The target is 3-hydroxyacyl-CoA dehydrogenase from Betaproteobacteria.

Target sequence: MSNFIVRKVAVLGAGVMGAQIAAHCVNAKVPVVLFDLPAKEGPKNGIVLKAIEGLKKLSPAPLGNKDDAACIEVANYDDHLELLKGCDLIIEA

Starting minibinder sequence: MLISEEKKKDYTRRKYEYETPYGKAIGYVYIFKVDGRPPAYISAESAAAFMQEIGLPYLDFPPLTEEEYEKRLPKYLERAKEILKILLQ

Predicted starting complex, target first:
């Protein structure tokens, strides 16, 4: 039997498309990690964190529940690339 | 619908065609040759057909034309190879 089971998704790129993909994963209760470059100033994951905050402003809302924004795991390419080993599907946004 | 498959030393590339509200879309999936459960690498523009096929929620993104997608392929392939190096460590 051939199957491809997705237990965790990585999204590379925290633009508007990438953040919305991550939101859809959360809505489906699929674990997701969202990556972008480390921020030059402030928190290293600041680019990703800003993108997640931006989801709350979109209409129609991408998240079924705004509190679920906390379910999106945040990461950056300098510190967290090993997280890709735990992901079954990697989406380039 | 899978329309072609190209096998390489370190990965297999599959080309999918699917229907969207915006017309036909083409997407590429890279299957990395790592352990017993290889991850798939896809672009966001082609994710809808693949994710629906494997039972994840449909993602409704406007499709690129085939010509536009072909221009991006070298970058996507280079990116997939970088990801493969990480996974093989």
């Amino acid at each position: 039997m051939s199957n491809f089971i997705v237990r965790k998704v990585a999204v590379l790129g925290a633009g508007v498309m990438g953040a919305q993909i991550a939101a859809h994963c959360v809505n489906a209760k699929v674990p997701v990690v969202l990556f972008d470059l480390p921020a030059k100033e402030g928190p290293k994951n600041g680019i990703v964190l800003k993108a997640i905050e931006g989801l709350k402003k979109l209409s129609p809302a991408p998240l079924g529940n705004k509190d679920d924004a906390a379910c999106i795991e945040v990461a950056n390419y300098d510190d967290h690339l090993e997280l890709l080993k735990g992901c079954d599907l990697i989406i380039e946004a | 619908m899978l329309i072609s498959e190209e096998k390489k030393k370190d990965y297999t590339r599959r080309k999918y065609e699917y229907e969207t509200p915006y017309g036909k879309a083409i997407g590429y999936v890279y299957i990395f040759k790592v352990d017993g459960r290889p991850p798939a690498y896809i672009s966001a523009e082609s994710a809808a057909a693949f994710m629906q096929e494997i039972g994840l929620p449909y993602l409704d993104f406007p499709p690129l034309t085939e010509e536009e997608y072909e221009k991006r392929l070298p970058k996507y392939l280079e990116r997939a190879k970088e990801i493969l190096k990480i996974l093989l460590q």

All structures and outcomes described here are computed predictions, not laboratory measurements.

The first variant changes binder arginine 37 to asparagine and phenylalanine 61 to leucine, both in loops. Arg37 lies near the like charge of target Arg7, and Phe61 rests against target Met17 and Ile21. The variant ranks about level with the starting design, which remains the reference. Asn37 hydrogen-bonds to the backbone of target Ile5, while Leu61 keeps only Met17. The two effects may be small or may cancel.

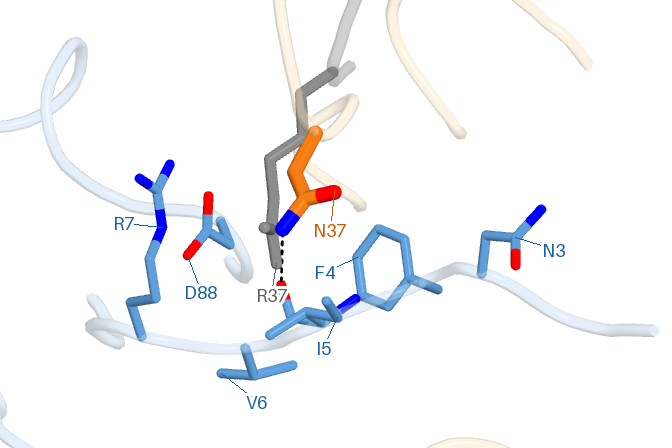
Arginine 37 to asparagine near target Ile5 and Arg7, with the old side chain gray, the new one orange and target residues blue. Dashes in these pictures mark polar contacts in a single prediction; a bond that most other predictions lack is treated as absent in the text.

Binder isoleucine 42 to alanine is paired with leucine 59 to proline. Ile42, in the fourth strand, contacts target Leu89 and Ile91, while loop residue Leu59 touches target His24. This variant ranks far better and becomes the reference. Ala42 gives up its side-chain packing but retains backbone hydrogen bonds to target Ile90 and Glu92. Pro59 spans target Gln20, Ile21 and His24, and binder Leu56 and Tyr58 now reach target Val30 and Ile21, respectively. Proline may shape the loop to fit the target helix, or alanine may allow a closer approach; their contributions cannot be separated.

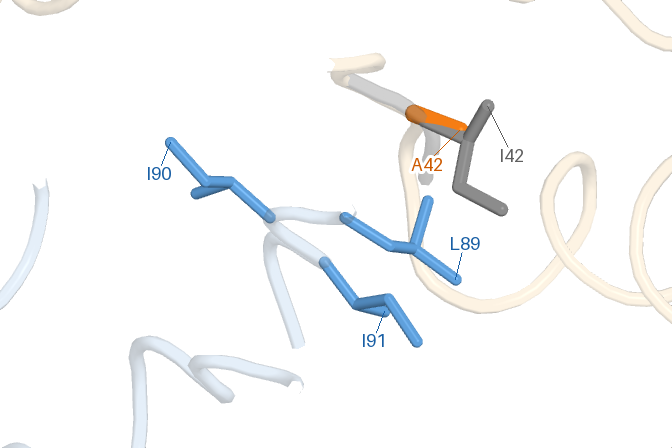
Isoleucine 42 to alanine, beside target Leu89, Ile90 and Ile91.

The next substitutions are tyrosine 41 to leucine, in the same binder strand, and isoleucine 86 to leucine, in the second helix. Tyr41 lies against target Ile90 and Glu92, hydrogen-bonding to the latter, and Ile86 meets target Leu81. The pair is predicted to impair binding. Leu86 still touches Leu81, but Leu41 keeps only Ile90, so losing the ring's packing against Glu92 may contribute.

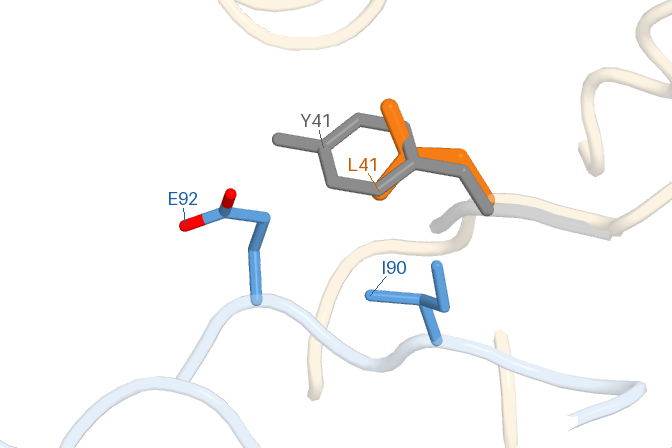
Tyrosine 41 to leucine, with target Ile90 and Glu92.

Another variant combines binder tyrosine 41 to lysine with alanine 42 to arginine. Both original residues engage target Ile90 and Glu92, Tyr41 through its side chain and Ala42 through its backbone. The result ranks far worse, and the binder cannot be placed reliably on the target. Two long, positively charged side chains may be incompatible with pairing against this largely hydrophobic target strand.

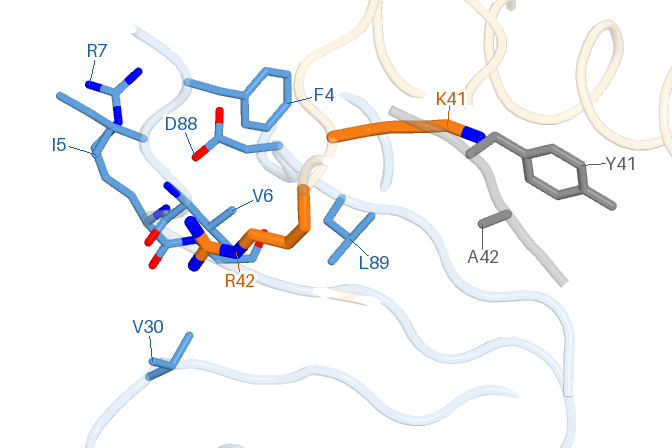
Tyrosine 41 to lysine and alanine 42 to arginine, superimposed on the reference pose, with target residues including Phe4, Arg7, Asp88 and Leu89.

Tyrosine 58 to isoleucine replaces a binder loop residue that leans on target Ile21. This variant ranks far below the reference. Ile58 only grazes target His24, and binder Leu56 loses target Val30. The shorter, β-branched side chain probably cannot fill the ring's place and may disturb the surrounding loop.

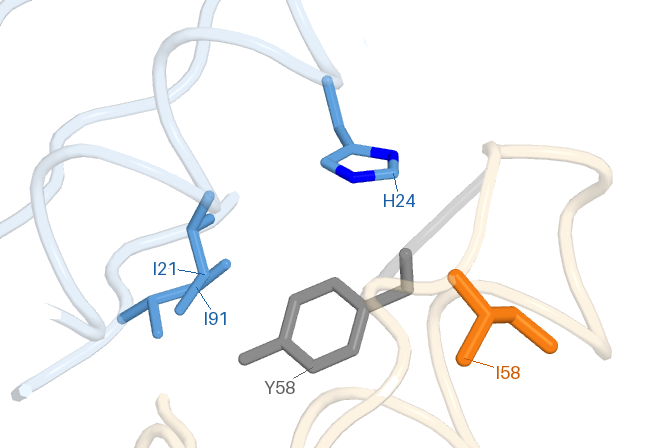
Tyrosine 58 to isoleucine, near target Ile21, His24 and Ile91.

In the loop preceding the binder's fourth strand, proline 38 to arginine alters a residue in only marginal contact with target Phe4. The substitution is predicted to improve binding greatly, and this variant becomes the reference. Arg38 lies against Phe4, although binder Leu87 loses contact with target Lys85. Arginine's long aliphatic segment and flat guanidinium group plausibly cover the aromatic ring better, and removing proline may also free the backbone.

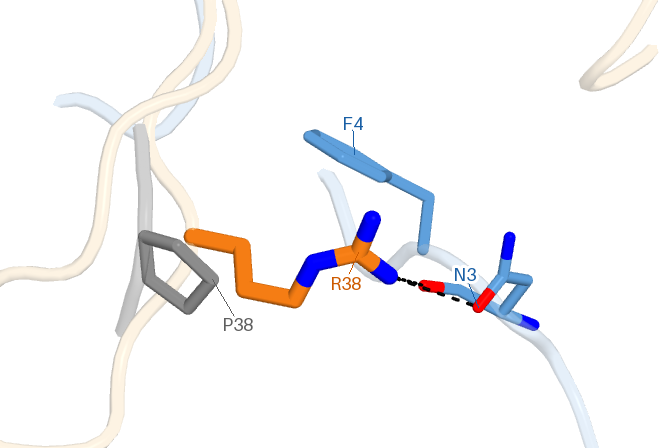
Proline 38 to arginine, beside target Asn3 and Phe4.

Alanine 47 to leucine enlarges a residue in the binder's first helix that contacts target Ile91. The variant ranks worse, even though Leu47 reaches target Leu89 as well as Ile91. Elsewhere, binder Arg79 stops packing against target Glu92, which suggests that the added bulk shifts the fit between the proteins.

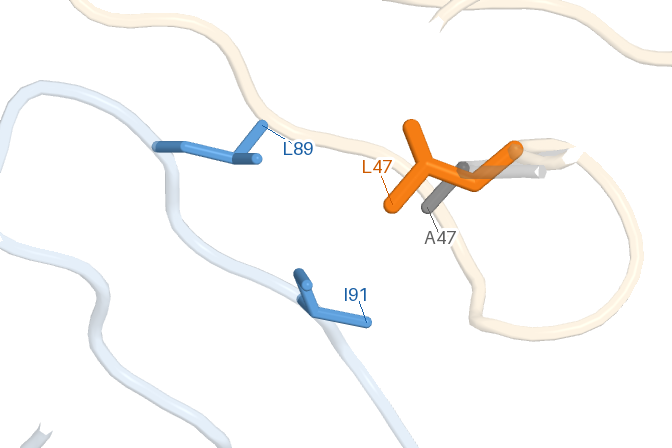
Alanine 47 to leucine, facing target Leu89 and Ile91.

Binder Pro57 sits in a loop against target Ala28. Changing proline 57 to alanine gives a variant that ranks far worse and has no dependable predicted arrangement on the target. There are therefore no new contacts to interpret, though proline's restricted backbone may be needed to hold this loop in shape.

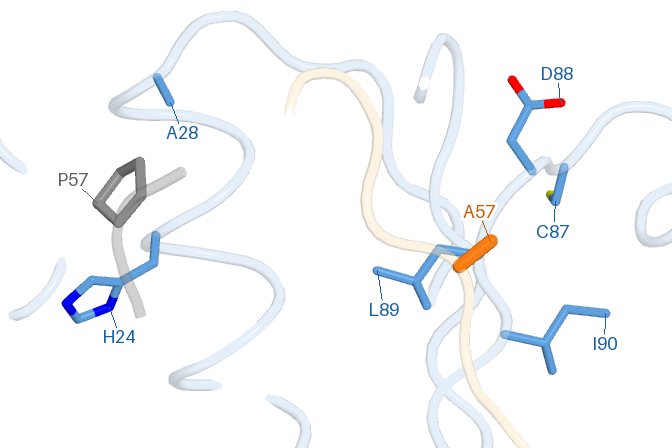
Proline 57 to alanine, overlaid on the reference pose, with target residues including His24 and Ala28.

Two binder loops are altered by proline 39 to tyrosine and proline 59 to serine. Pro39 contacts target Asp88, and Pro59 covers target Gln20, Ile21 and His24. Together the substitutions are predicted to impair binding. Tyr39 meets target Lys85 and Cys87 and hydrogen-bonds to the Lys85 backbone, while binder Arg37 gains target Gly86. Ser59, however, makes no lasting contact, and binder Met51 loses target Leu89. The lost packing may outweigh the gains.

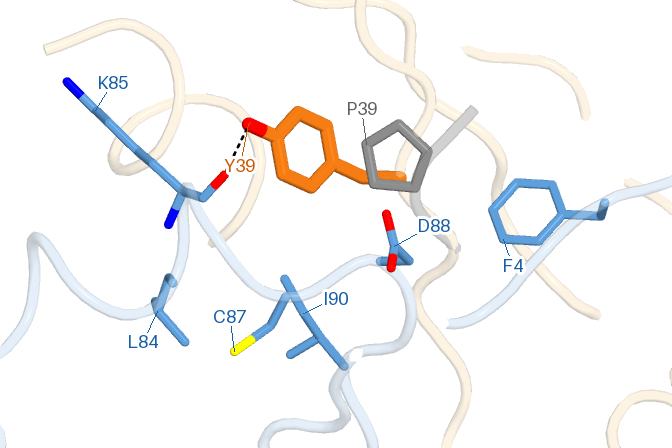
Proline 39 to tyrosine, near target Lys85, Cys87 and Asp88.

Leucine 56 to tyrosine places a ring at a binder loop position touching target Val6 and Val30. The ranking is essentially unchanged, so Leu56 stays. Tyr56 preserves both contacts and adds a hydrogen bond to the Val6 backbone, which may do little more than replace bonds to water.

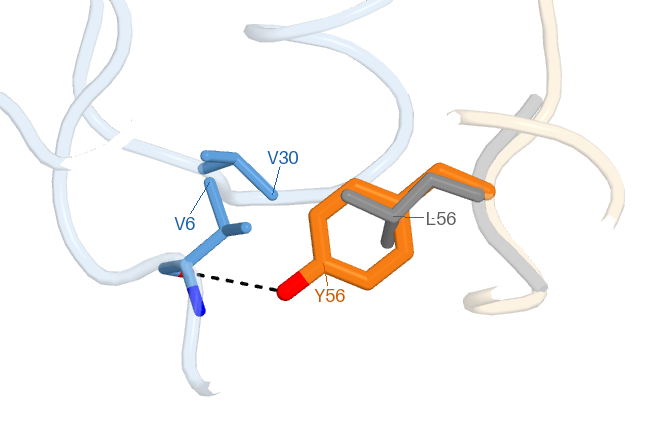
Leucine 56 to tyrosine, with target Val6 and Val30.

Binder arginine 37 to lysine accompanies phenylalanine 50 to tryptophan. In the current reference, Arg37 remains near target Arg7 but also forms a salt bridge with target Asp88 and hydrogen bonds to the backbone of target Lys85 and Cys87. Phe50, in the first helix, contacts target Phe4 and Leu89. The combination ranks worse. Lys37 merely brushes Lys85, and Trp50 keeps only Phe4. Binder Met51 and Leu56 lose target Leu89 and Val6, respectively, although binder Leu87 regains Lys85. Lysine may fail to reproduce arginine's polar network, and tryptophan may crowd its neighbours.

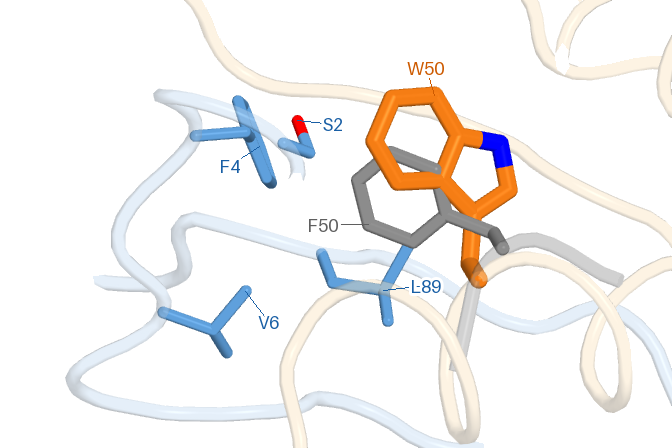
Phenylalanine 50 to tryptophan, near target Phe4, Val6 and Leu89.

Phenylalanine 61 to tyrosine is combined with isoleucine 86 to leucine. Binder Phe61 now contacts target Met17, Gln20 and Ile21, and binder Ile86 contacts target Leu81 and Leu84. Predicted binding is greatly impaired. Tyr61 hydrogen-bonds to Gln20 but loses Ile21, Leu86 only skims target Leu81 and Lys85, and binder Arg79 loses its packing against target Glu92. Since the earlier Leu61 variant also lost Ile21 without an evident penalty, the added hydroxyl or looser packing at position 86 seems a likelier cause.

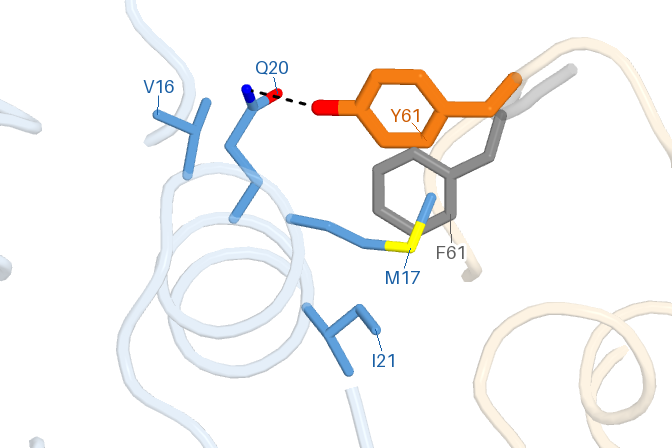
Phenylalanine 61 to tyrosine, beside target Met17, Gln20 and Ile21.

Binder proline 39 to tyrosine recurs, now with proline 59 to leucine. The former proline touches target Asp88, and the latter target Gln20, Ile21 and His24. This pairing ranks worse than the reference. Tyr39 again engages target Lys85 and Cys87, and Leu59 retains proline's partners. However, binder Tyr58 loses Ile21, binder Arg79 no longer packs against target Glu92, and binder Leu87 trades target Ile90 for Lys85. Either proline may help position other residues, but neither is tested alone.

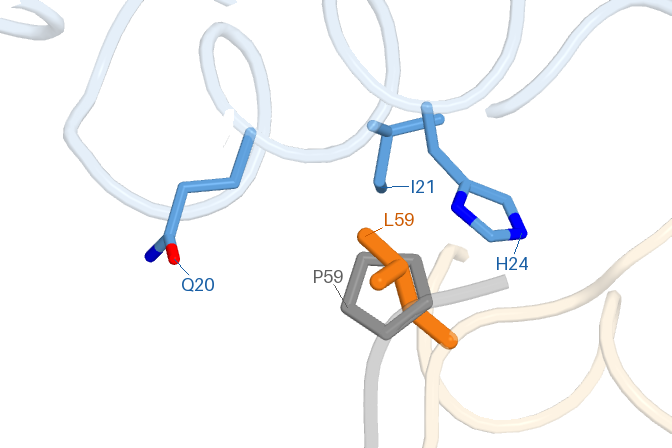
Proline 59 to leucine, with target Gln20, Ile21 and His24.

Tyrosine 41 to phenylalanine removes the binder hydroxyl that hydrogen-bonds to target Glu92. The variant ranks about the same and is not carried forward. Phe41 still lies against target Ile90 and Glu92, while binder Arg14 gains target Phe4 and binder Leu56 loses target Val6. The ring thus appears to matter more than the hydrogen bond.

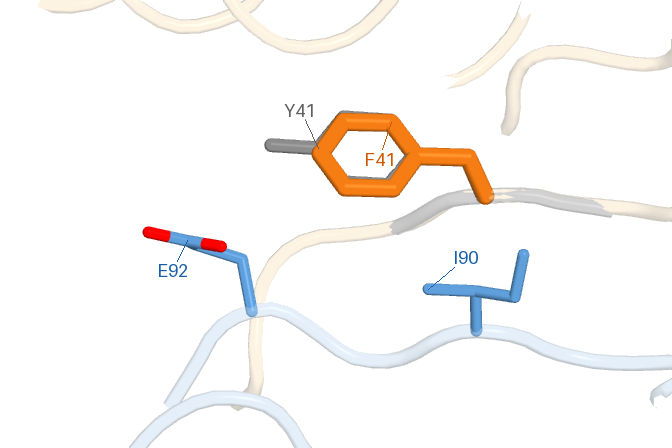
Tyrosine 41 to phenylalanine, beside target Ile90 and Glu92.

Near the end of the binder's second helix, leucine 87 to serine replaces a side chain contacting target Leu84 and Ile90. The substitution is predicted to impair binding severely. Ser87 has no persistent partner, and binder Ile86 loses Leu84 as well. A small polar residue presumably cannot anchor the helix on this hydrophobic patch.

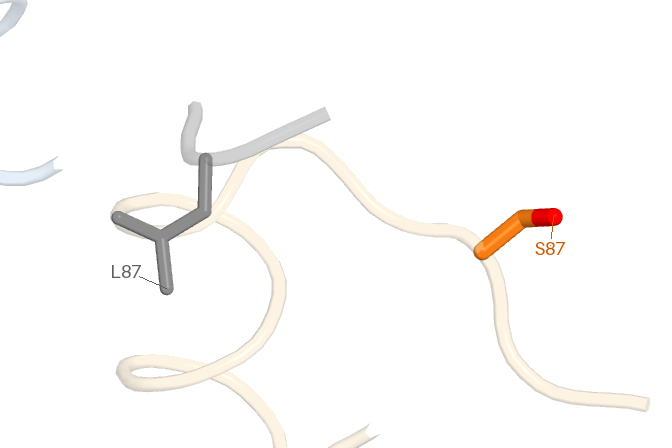
Leucine 87 to serine, with the reference binder superimposed on the new pose and no target residue near enough to draw.

In the binder's first helix, alanine 44 to histidine is joined by phenylalanine 50 to leucine. Ala44 touches target Ala93 and shares a backbone hydrogen bond with target Glu92, while Phe50 meets target Phe4 and Leu89. Predicted binding changes little, and the reference stands. His44 keeps alanine's contacts, adding target Met17 and a side-chain hydrogen bond to the Glu92 backbone. Leu50 retains both partners, so a smaller hydrophobic residue may suffice there, unless the substitutions offset each other.

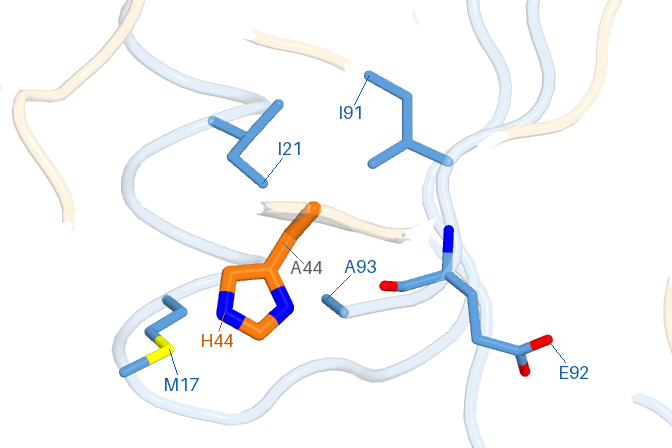
Alanine 44 to histidine, near target Met17, Glu92 and Ala93.

Arginine 79 to glycine removes a side chain of the binder's second helix that packs against target Glu92 and forms a salt bridge with it. The variant ranks on a par with the reference, which is retained. Gly79 scarcely reaches Glu92, implying that the ion pair contributes little overall, perhaps because water competes for both charges.

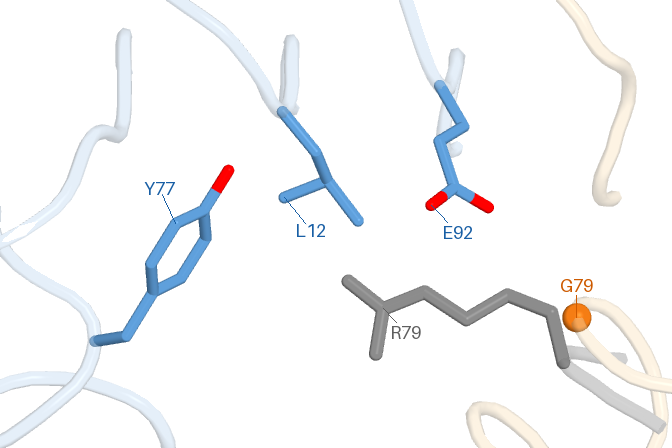
Arginine 79 to glycine, with target Leu12, Tyr77 and Glu92.

Binder arginine 37 to tryptophan is tested with alanine 44 to isoleucine. Arg37 makes polar contacts with target Lys85, Cys87 and Asp88, and Ala44 adjoins target Glu92 and Ala93. The variant ranks far worse, and the prediction yields no trustworthy placement. Bulky residues at both ends of the binder's fourth strand may obstruct its pairing, although either substitution could be responsible.

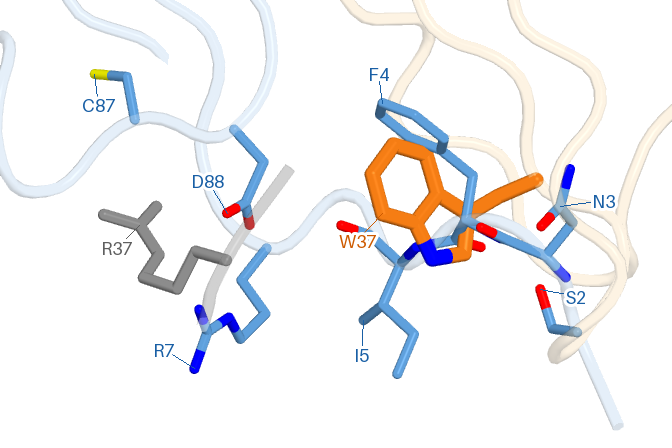
Arginine 37 to tryptophan, overlaid on the reference pose, near target Phe4, Arg7, Cys87 and Asp88.

The best design overall carries isoleucine 42 to alanine, leucine 59 to proline and proline 38 to arginine. It ranks far better than the starting design, and its interface is predicted with confidence.

Final minibinder sequence: MLISEEKKKDYTRRKYEYETPYGKAIGYVYIFKVDGRRPAYASAESAAAFMQEIGLPYPDFPPLTEEEYEKRLPKYLERAKEILKILLQ

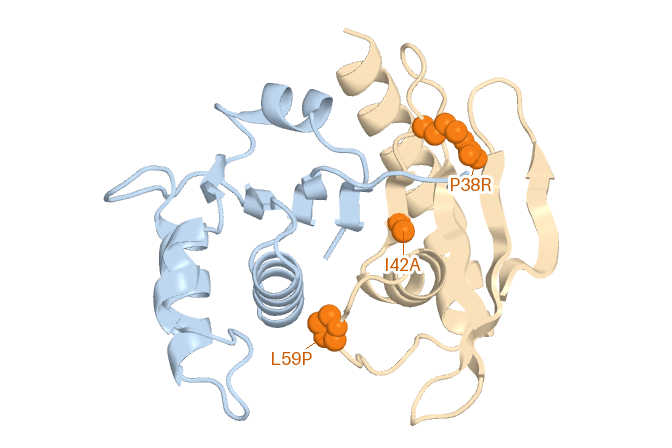
The final complex, with the target pale blue, the binder pale orange and side chains that differ from the start as orange spheres.

Against this target, the predictions favor a binder whose backbone at positions 40, 42 and 44 pairs with target Asp88, Ile90 and Glu92. They favor an aromatic ring at binder position 41, with or without a hydroxyl, and alanine at 47. Alanine also suits position 42, although its benefit is seen only together with Pro59.

Around this strand, the favored binder holds a loop against the target helix bearing Ile21 and His24, using Pro57, Tyr58 and probably Pro59. It covers target Phe4 with Arg38, and target Leu84 and Ile90 with hydrophobic Leu87. Paired substitutions give more tentative support to binder Arg37, Pro39 and Ile86. There is latitude at binder position 56, which accepts leucine or tyrosine, and at 79, where the salt bridge appears dispensable. Leucine may also serve at 50 and 61, and histidine at 44.

The predictions disfavor placing long positive side chains together at binder positions 41 and 42, enlarging 47, removing the rings at 57 or 58, and making 87 small and polar. Added hydrogen bonds bring no clear gain in these variants, so predicted binding appears to depend more on loop shape and closely fitted packing around the paired strand.